Q: What chemical problem does this site pose?

A: The target, a transposase zinc-ribbon domain-containing protein from Reyranella soli, mixes greasy helical surfaces with charged side chains and loop backbone. A nanobody must cover the nonpolar parts without leaving polar groups unpartnered. All structures and binding changes here are computed, and none is confirmed by measurement.

Q: The target sequence is: MEQELNRRTREALAMFADEVSAHRYLERVLWPDGVRCPRCRSGSRVRKLNGASTRAGTYKCYGCRKMFSLLHGTVMSSSHVPAHKWLQAIYLTDGGTRPMRPYHLHRILDVSFKTASSMMRRICEE

The starting nanobody is: EVQLQASGGGLVQPGGSLRLSCAASGITFGIAATSWYRQAPGKQREVVATIIALIGIRYQDSVEGRFTISRDMAKNTVYLQMNSLKPEDTAVYFCNAKSLLDIDVEYWGQGTQVTVSS

Co-folded model of the target and the binder:
């Protein structure tokens, strides 16, 4: 039980180690045919922004001349918690033989107990 | 060892409805990103809808509002409810699952034919 949780924790922290890794995963699974602007639906006039001052997962549509985020329309879109921690929480909550508890999650992810509880509630709502 | 079985296709009139099912063995949909793809004759395969366990749902523009992707965790099954079907929806539909542990690993089911005849 504890050894399985430790193994899964190491896996989650390694797989989703930083925000860039998390966004690459999400780009591949959310837009397998390529990114499209959520406003004008164009795929051909969209560019990924890779500048040092640009958050990962930020795109610009040159048809609408507006920026948009990979996270739009996801559980993460209005959260202060980074995407990689959300993915770690989902992996840890949805696996193993015992339900994840907010007490363990907040310590693993280094977020407040209130934040971990809120995340778990949103993950379980479906 | 992983197997995906897509079913529920058939012949339907325009405006009709069908519900496709993708049942899995050897993988649990709870953590895998699952997608429905379709391929019309002479066309490239295209993604129709994607559900990522508890993260979110995305639809192709042409089906948004008409199709609904959902999961039944107890049956380890993903569904595609297709309403207001159009002749343009005629295609072979495939389900696909991607591993969270290895993004380069993905699994495909056999296709199921959907035909919308005018």

Numbering runs sequentially along each chain. Binder Ile103, in CDR3, rests on target Tyr25 and Arg28, with a backbone hydrogen bond to the latter. What does Ile103→Val do?

A: Predicted binding is unchanged. Valine keeps those contacts, so the extra carbon seems dispensable. The starting design remains the running best.

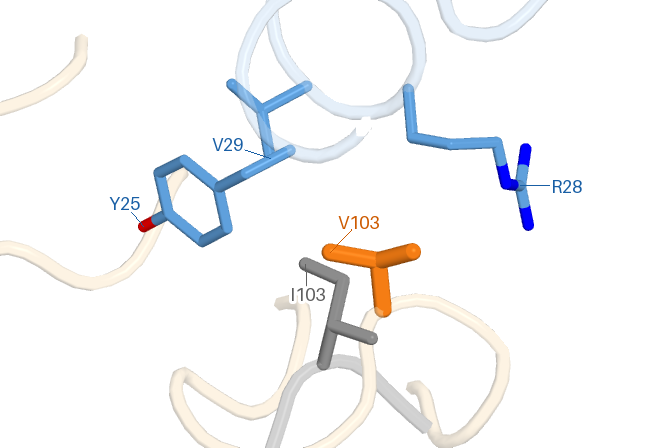
Ile103→Val beside target Tyr25, Arg28 and Val29, with the old side chain gray, the new one orange and target residues blue. The close-ups each come from a single predicted structure, whose polar contacts are dashed; some don't hold up in repeat predictions, and the text doesn't count them.

Q: Binder Leu54 in CDR2 contacts target Ile123 and Glu126, while Leu100 in CDR3 contacts target Tyr25. What about Leu54→Arg with Leu100→Arg?

A: The pair is predicted to boost binding and becomes the running best. Arg54 stays against Ile123, near acidic target residues that may suit its charge. Arg100 reaches target Tyr91 but sits close to the like-charged target Arg8, and binder Ile103 loses its backbone hydrogen bond. Neither mutation can be credited alone.

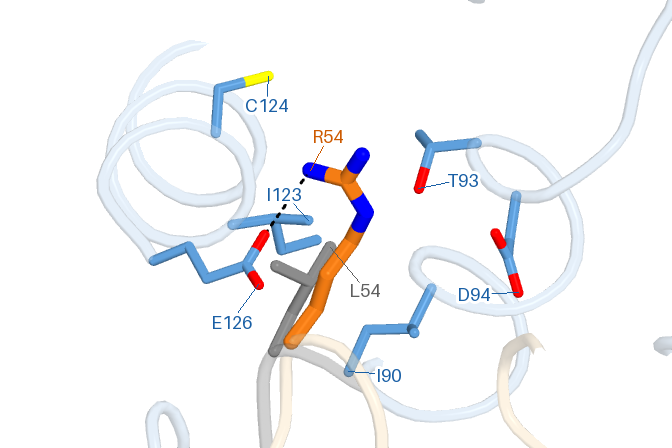
Leu54→Arg with target Asp94, Ile123 and Glu126.

Q: Binder Ile103 now lies against target Tyr25, Arg28 and Val29. How does Ile103→Val fare in this setting?

A: It is predicted to be tolerated, without gain, so isoleucine stays. Valine, also branched and nonpolar, covers the same residues.

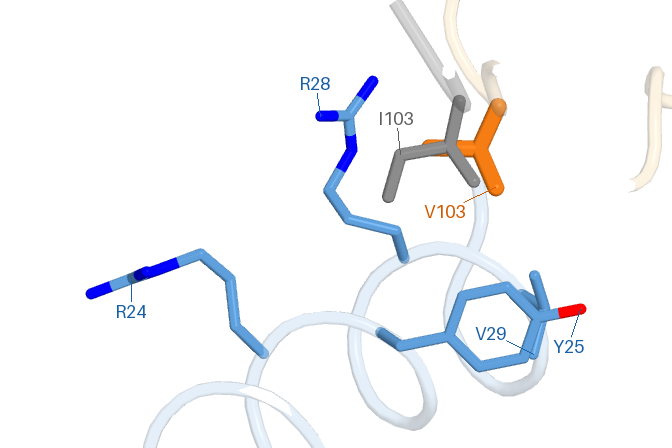
Ile103→Val with target Tyr25, Arg28 and Val29.

Q: Binder Arg58 in CDR2 leans on target Leu30 and hydrogen-bonds to the backbone of target His72. And Arg58→Glu?

A: This mutant underperforms in silico and is dropped. Glutamate still touches Leu30 but loses the hydrogen bond. Backbone carbonyl oxygens in that loop plausibly make poor neighbours for a negative charge.

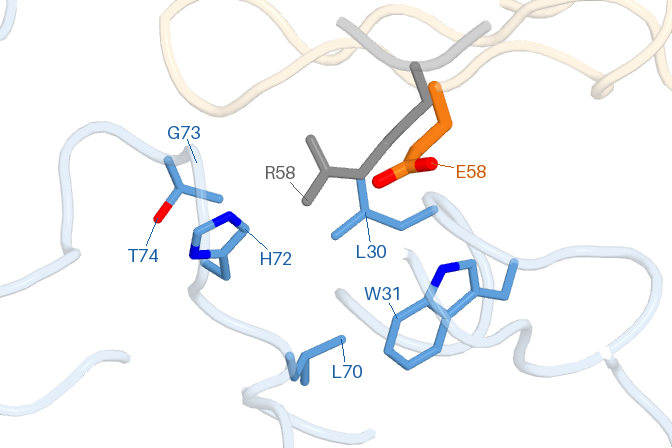
Arg58→Glu with target Leu30, Leu70 and His72.

Q: Binder Gly30 in CDR1 only grazes target Asp94. What comes of Gly30→Arg?

A: Predicted binding holds level, and glycine stays. Arginine settles against Asp94 without forming a salt bridge, so opposite charges merely being close seems insufficient.

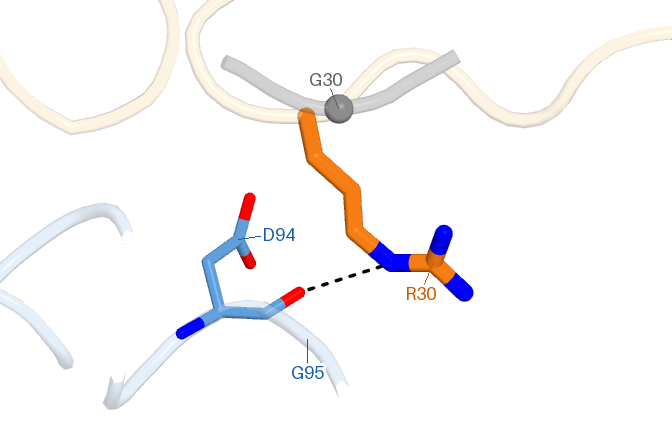
Gly30→Arg with target Asp94 and Gly95.

Q: Besides that glycine, binder Ala53 in CDR2 brushes target Ile90. What about Gly30→Ser with Ala53→Ser?

A: Predicted binding is improved, and both are carried forward. Ser30 has no lasting target contact, while Ser53 hydrogen-bonds to Asp94. Binder Arg54 gains a salt bridge to Asp94 and contact with Ile90, and binder Arg100 is no longer close to target Arg8. Better pairing of Asp94 may explain the gain, though the serines' shares cannot be separated.

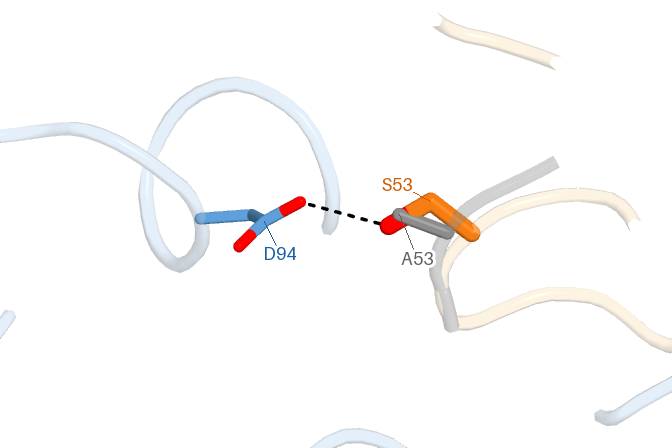
Ala53→Ser with target Asp94.

Q: Binder Ala32 in CDR1 makes slight contact with target Tyr25. What does Ala32→Ile bring?

A: It is predicted to be advantageous and joins the running best. Isoleucine only skims Tyr25 and target Val29, which hardly explains the result. Changes elsewhere may matter: binder Ile57 gains a backbone hydrogen bond with target Gly73, and binder Asp61 a salt bridge with target Lys66, although other contacts disappear and Arg100 is near Arg8 again.

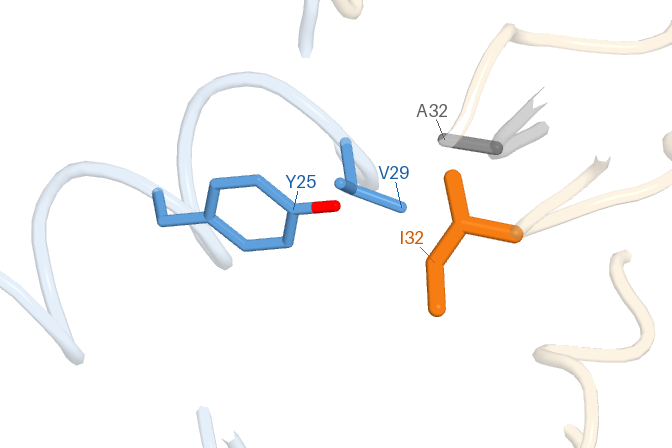
Ala32→Ile with target Tyr25 and Val29.

Q: Binder Ile52 in CDR2 sits on target Leu30, and binder Ile103 on target Tyr25, Arg28 and Val29. Suppose Ile52→Leu comes with Ile103→Phe?

A: Together they are expected to hurt, and neither is kept. Leu52 touches Val29 and Leu30, but Phe103 finds no stable contact and the nanobody shifts on the target. The ring may fit poorly, though the leucine could also be responsible.

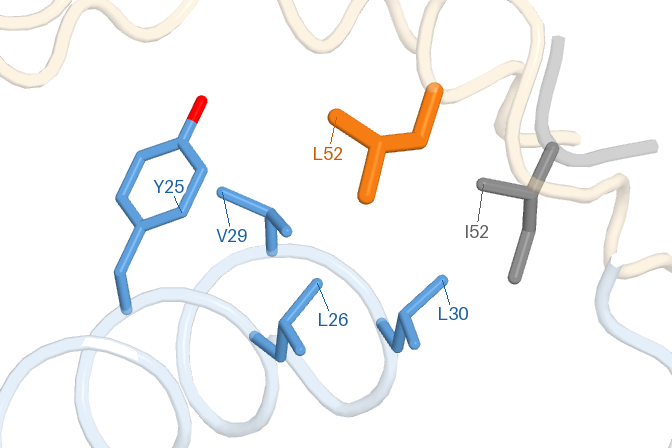
Ile52→Leu with target Val29 and Leu30.

Q: Binder Ile55 in CDR2 nestles against target Met76 and Ile90, and its backbone hydrogen-bonds to that of target Val75. What follows from Ile55→Ala?

A: Predicted binding is sharply reduced, so isoleucine stays. The backbone bond survives, but the side-chain packing vanishes. A methyl group probably cannot fill this hydrophobic hollow.

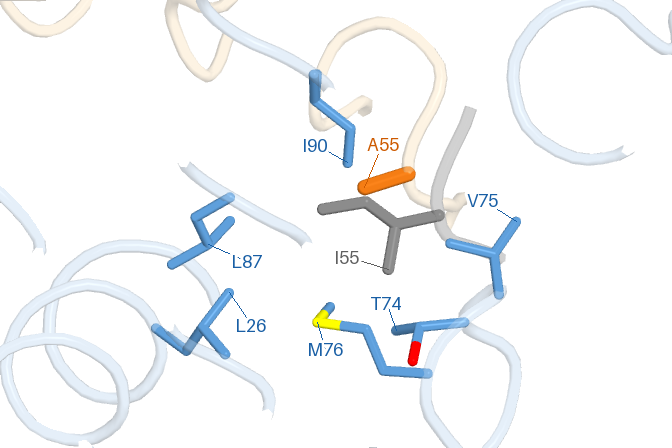
Ile55→Ala with target Val75, Met76 and Ile90.

Q: In CDR2, binder Ser53 now just brushes target Ile90, and Gly56 lightly meets target Gly73 and Thr74. How about Ser53→Val with Gly56→Ser?

A: The pair is predicted to diminish binding and is discarded. Both new side chains make only glancing contacts, the binder repositions, and its Ile57 loses the bond to Gly73. Valine cannot offer a hydroxyl to target Asp94, and the loop may need glycine's flexibility, but neither explanation is isolated.

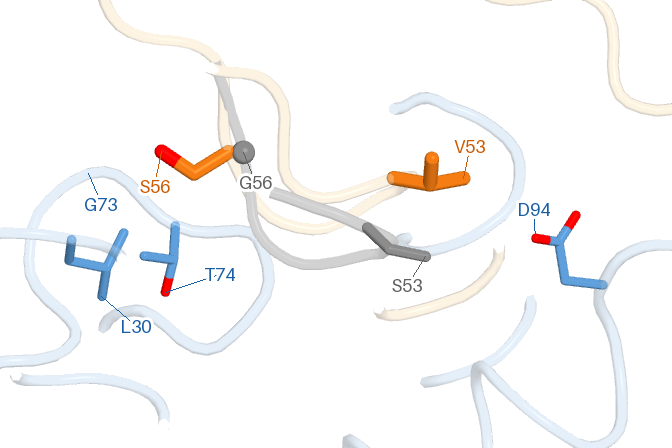
Ser53→Val and Gly56→Ser with target Leu30, Gly73, Thr74 and Asp94, the old binder laid onto the new pose.

Q: Binder Arg54 lies along target Ile123 and hydrogen-bonds to its backbone, while binder Ile103 still covers target Tyr25, Arg28 and Val29. What of Arg54→Leu with Ile103→Asn?

A: This combination is predicted to be damaging, and the running best stands. Leu54 touches target Ile90, Asp94 and Ile123 but cannot make arginine's hydrogen bond. Asn103 has no persistent contact, and the binding pose moves. Either mutation could account for the decline.

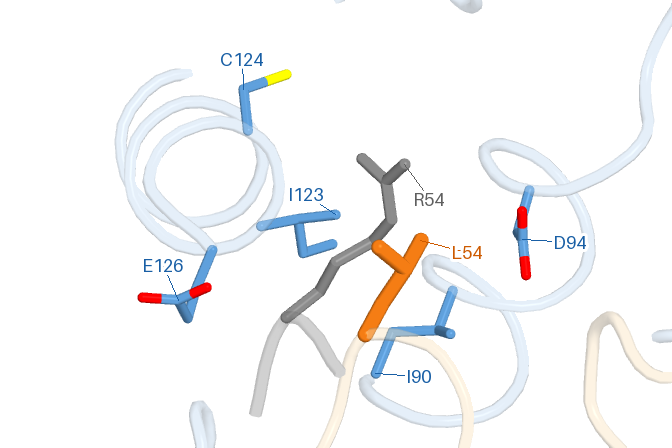
Arg54→Leu with target Ile90, Asp94 and Ile123.

Q: And Ile103→Asn alone, at that same patch?

A: It underperforms in silico too and is not kept. Asparagine again disengages and the pose shifts, so this mutation suffices for a loss. With valine tolerated and phenylalanine also disengaging, the patch appears to prefer a compact aliphatic side chain.

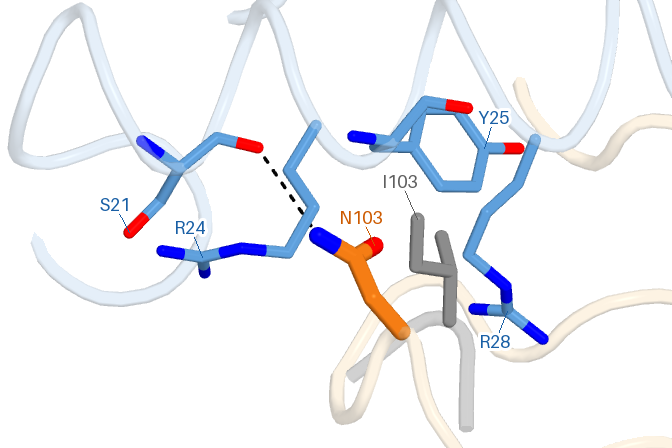
Ile103→Asn with target Arg24, Tyr25 and Arg28, the old binder laid onto the new pose.

Q: Binder Phe29 in CDR1 rests against target Gly95. What happens with Phe29→Ser?

A: Predicted binding is much the same, and phenylalanine remains. Serine makes no regular target contact, suggesting that the ring's contribution is small or offset by rearrangements elsewhere.

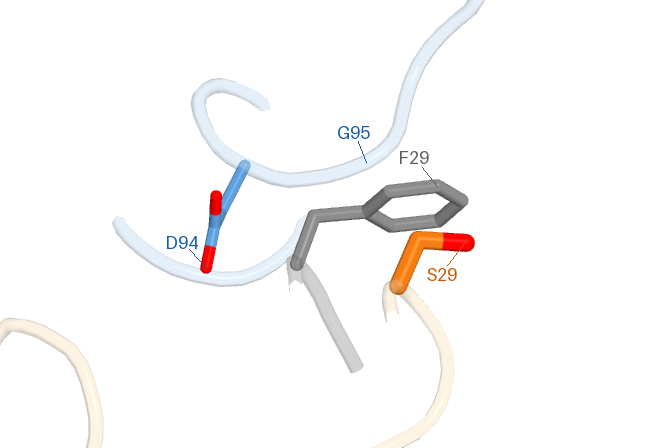
Phe29→Ser with target Asp94 and Gly95.

Q: Binder Arg100, near target Arg8, hydrogen-bonds to the backbones of target Tyr91 and Asp94, and through its own backbone to target Tyr25. What about Arg100→Phe?

A: It outperforms in silico and becomes the running best. Phenylalanine keeps the Tyr25 bond and fits against target Phe16, Ile90 and Tyr91. Aromatic packing and relief from charge repulsion probably outweigh the lost side-chain hydrogen bonds.

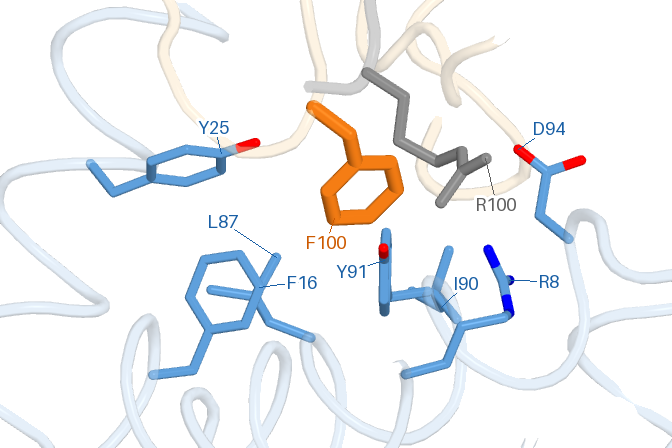
Arg100→Phe with target Arg8, Phe16, Tyr25, Ile90 and Tyr91.

Q: Binder Arg58 still hydrogen-bonds to the backbone of target His72. What does Arg58→Lys do?

A: It is predicted to be tolerated, with no advantage, so arginine stays. Lysine touches target Leu30 and lacks the His72 bond, just as glutamate did. Their different outcomes suggest that charge matters more than that particular bond.

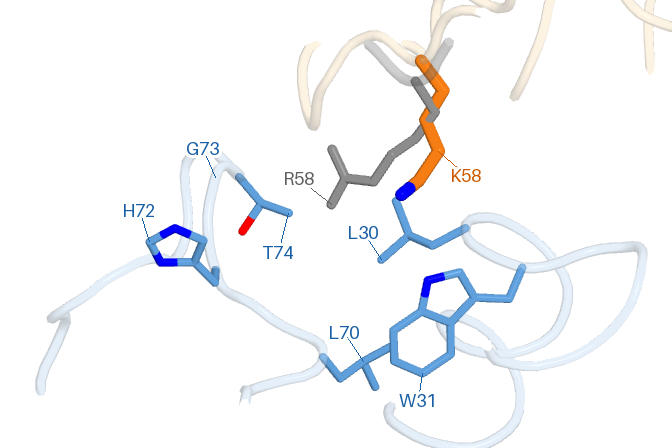
Arg58→Lys with target Leu30, Leu70 and His72.

Q: Which design is best overall?

A: The one carrying Gly30→Ser, Ala32→Ile, Ala53→Ser, Leu54→Arg and, by way of arginine, Leu100→Phe. Its interface is modelled with confidence, and its predicted binding is greatly improved over the start.

Its sequence is: EVQLQASGGGLVQPGGSLRLSCAASGITFSIIATSWYRQAPGKQREVVATIISRIGIRYQDSVEGRFTISRDMAKNTVYLQMNSLKPEDTAVYFCNAKSFLDIDVEYWGQGTQVTVSS

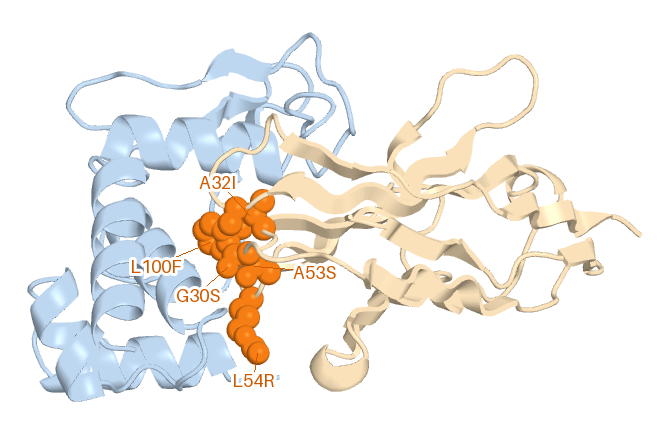
The final complex, with the target pale blue, the binder pale orange and side chains that differ from the start as orange spheres.

Q: What does this target want from a binder?

A: The predictions favor a nonpolar core: binder Ile55 against target Met76 and Ile90, an aromatic residue at binder 100 among target Phe16, Ile90 and Tyr91, and isoleucine or valine at binder 103 over target Tyr25, Arg28 and Val29. Isoleucine at binder 32 also helps in the models.

Around that core, they favor a positive side chain at binder 58, near the target's His72 backbone. The best model also pairs binder Arg54, Asp61 and Asp104 with target Glu126, Arg41 and Arg28, respectively, though no mutant isolates those salt bridges. The predictions argue against shrinking binder 55 to alanine, putting asparagine or possibly a ring at 103, making 58 acidic, or leaving a positive charge at 100 beside target Arg8.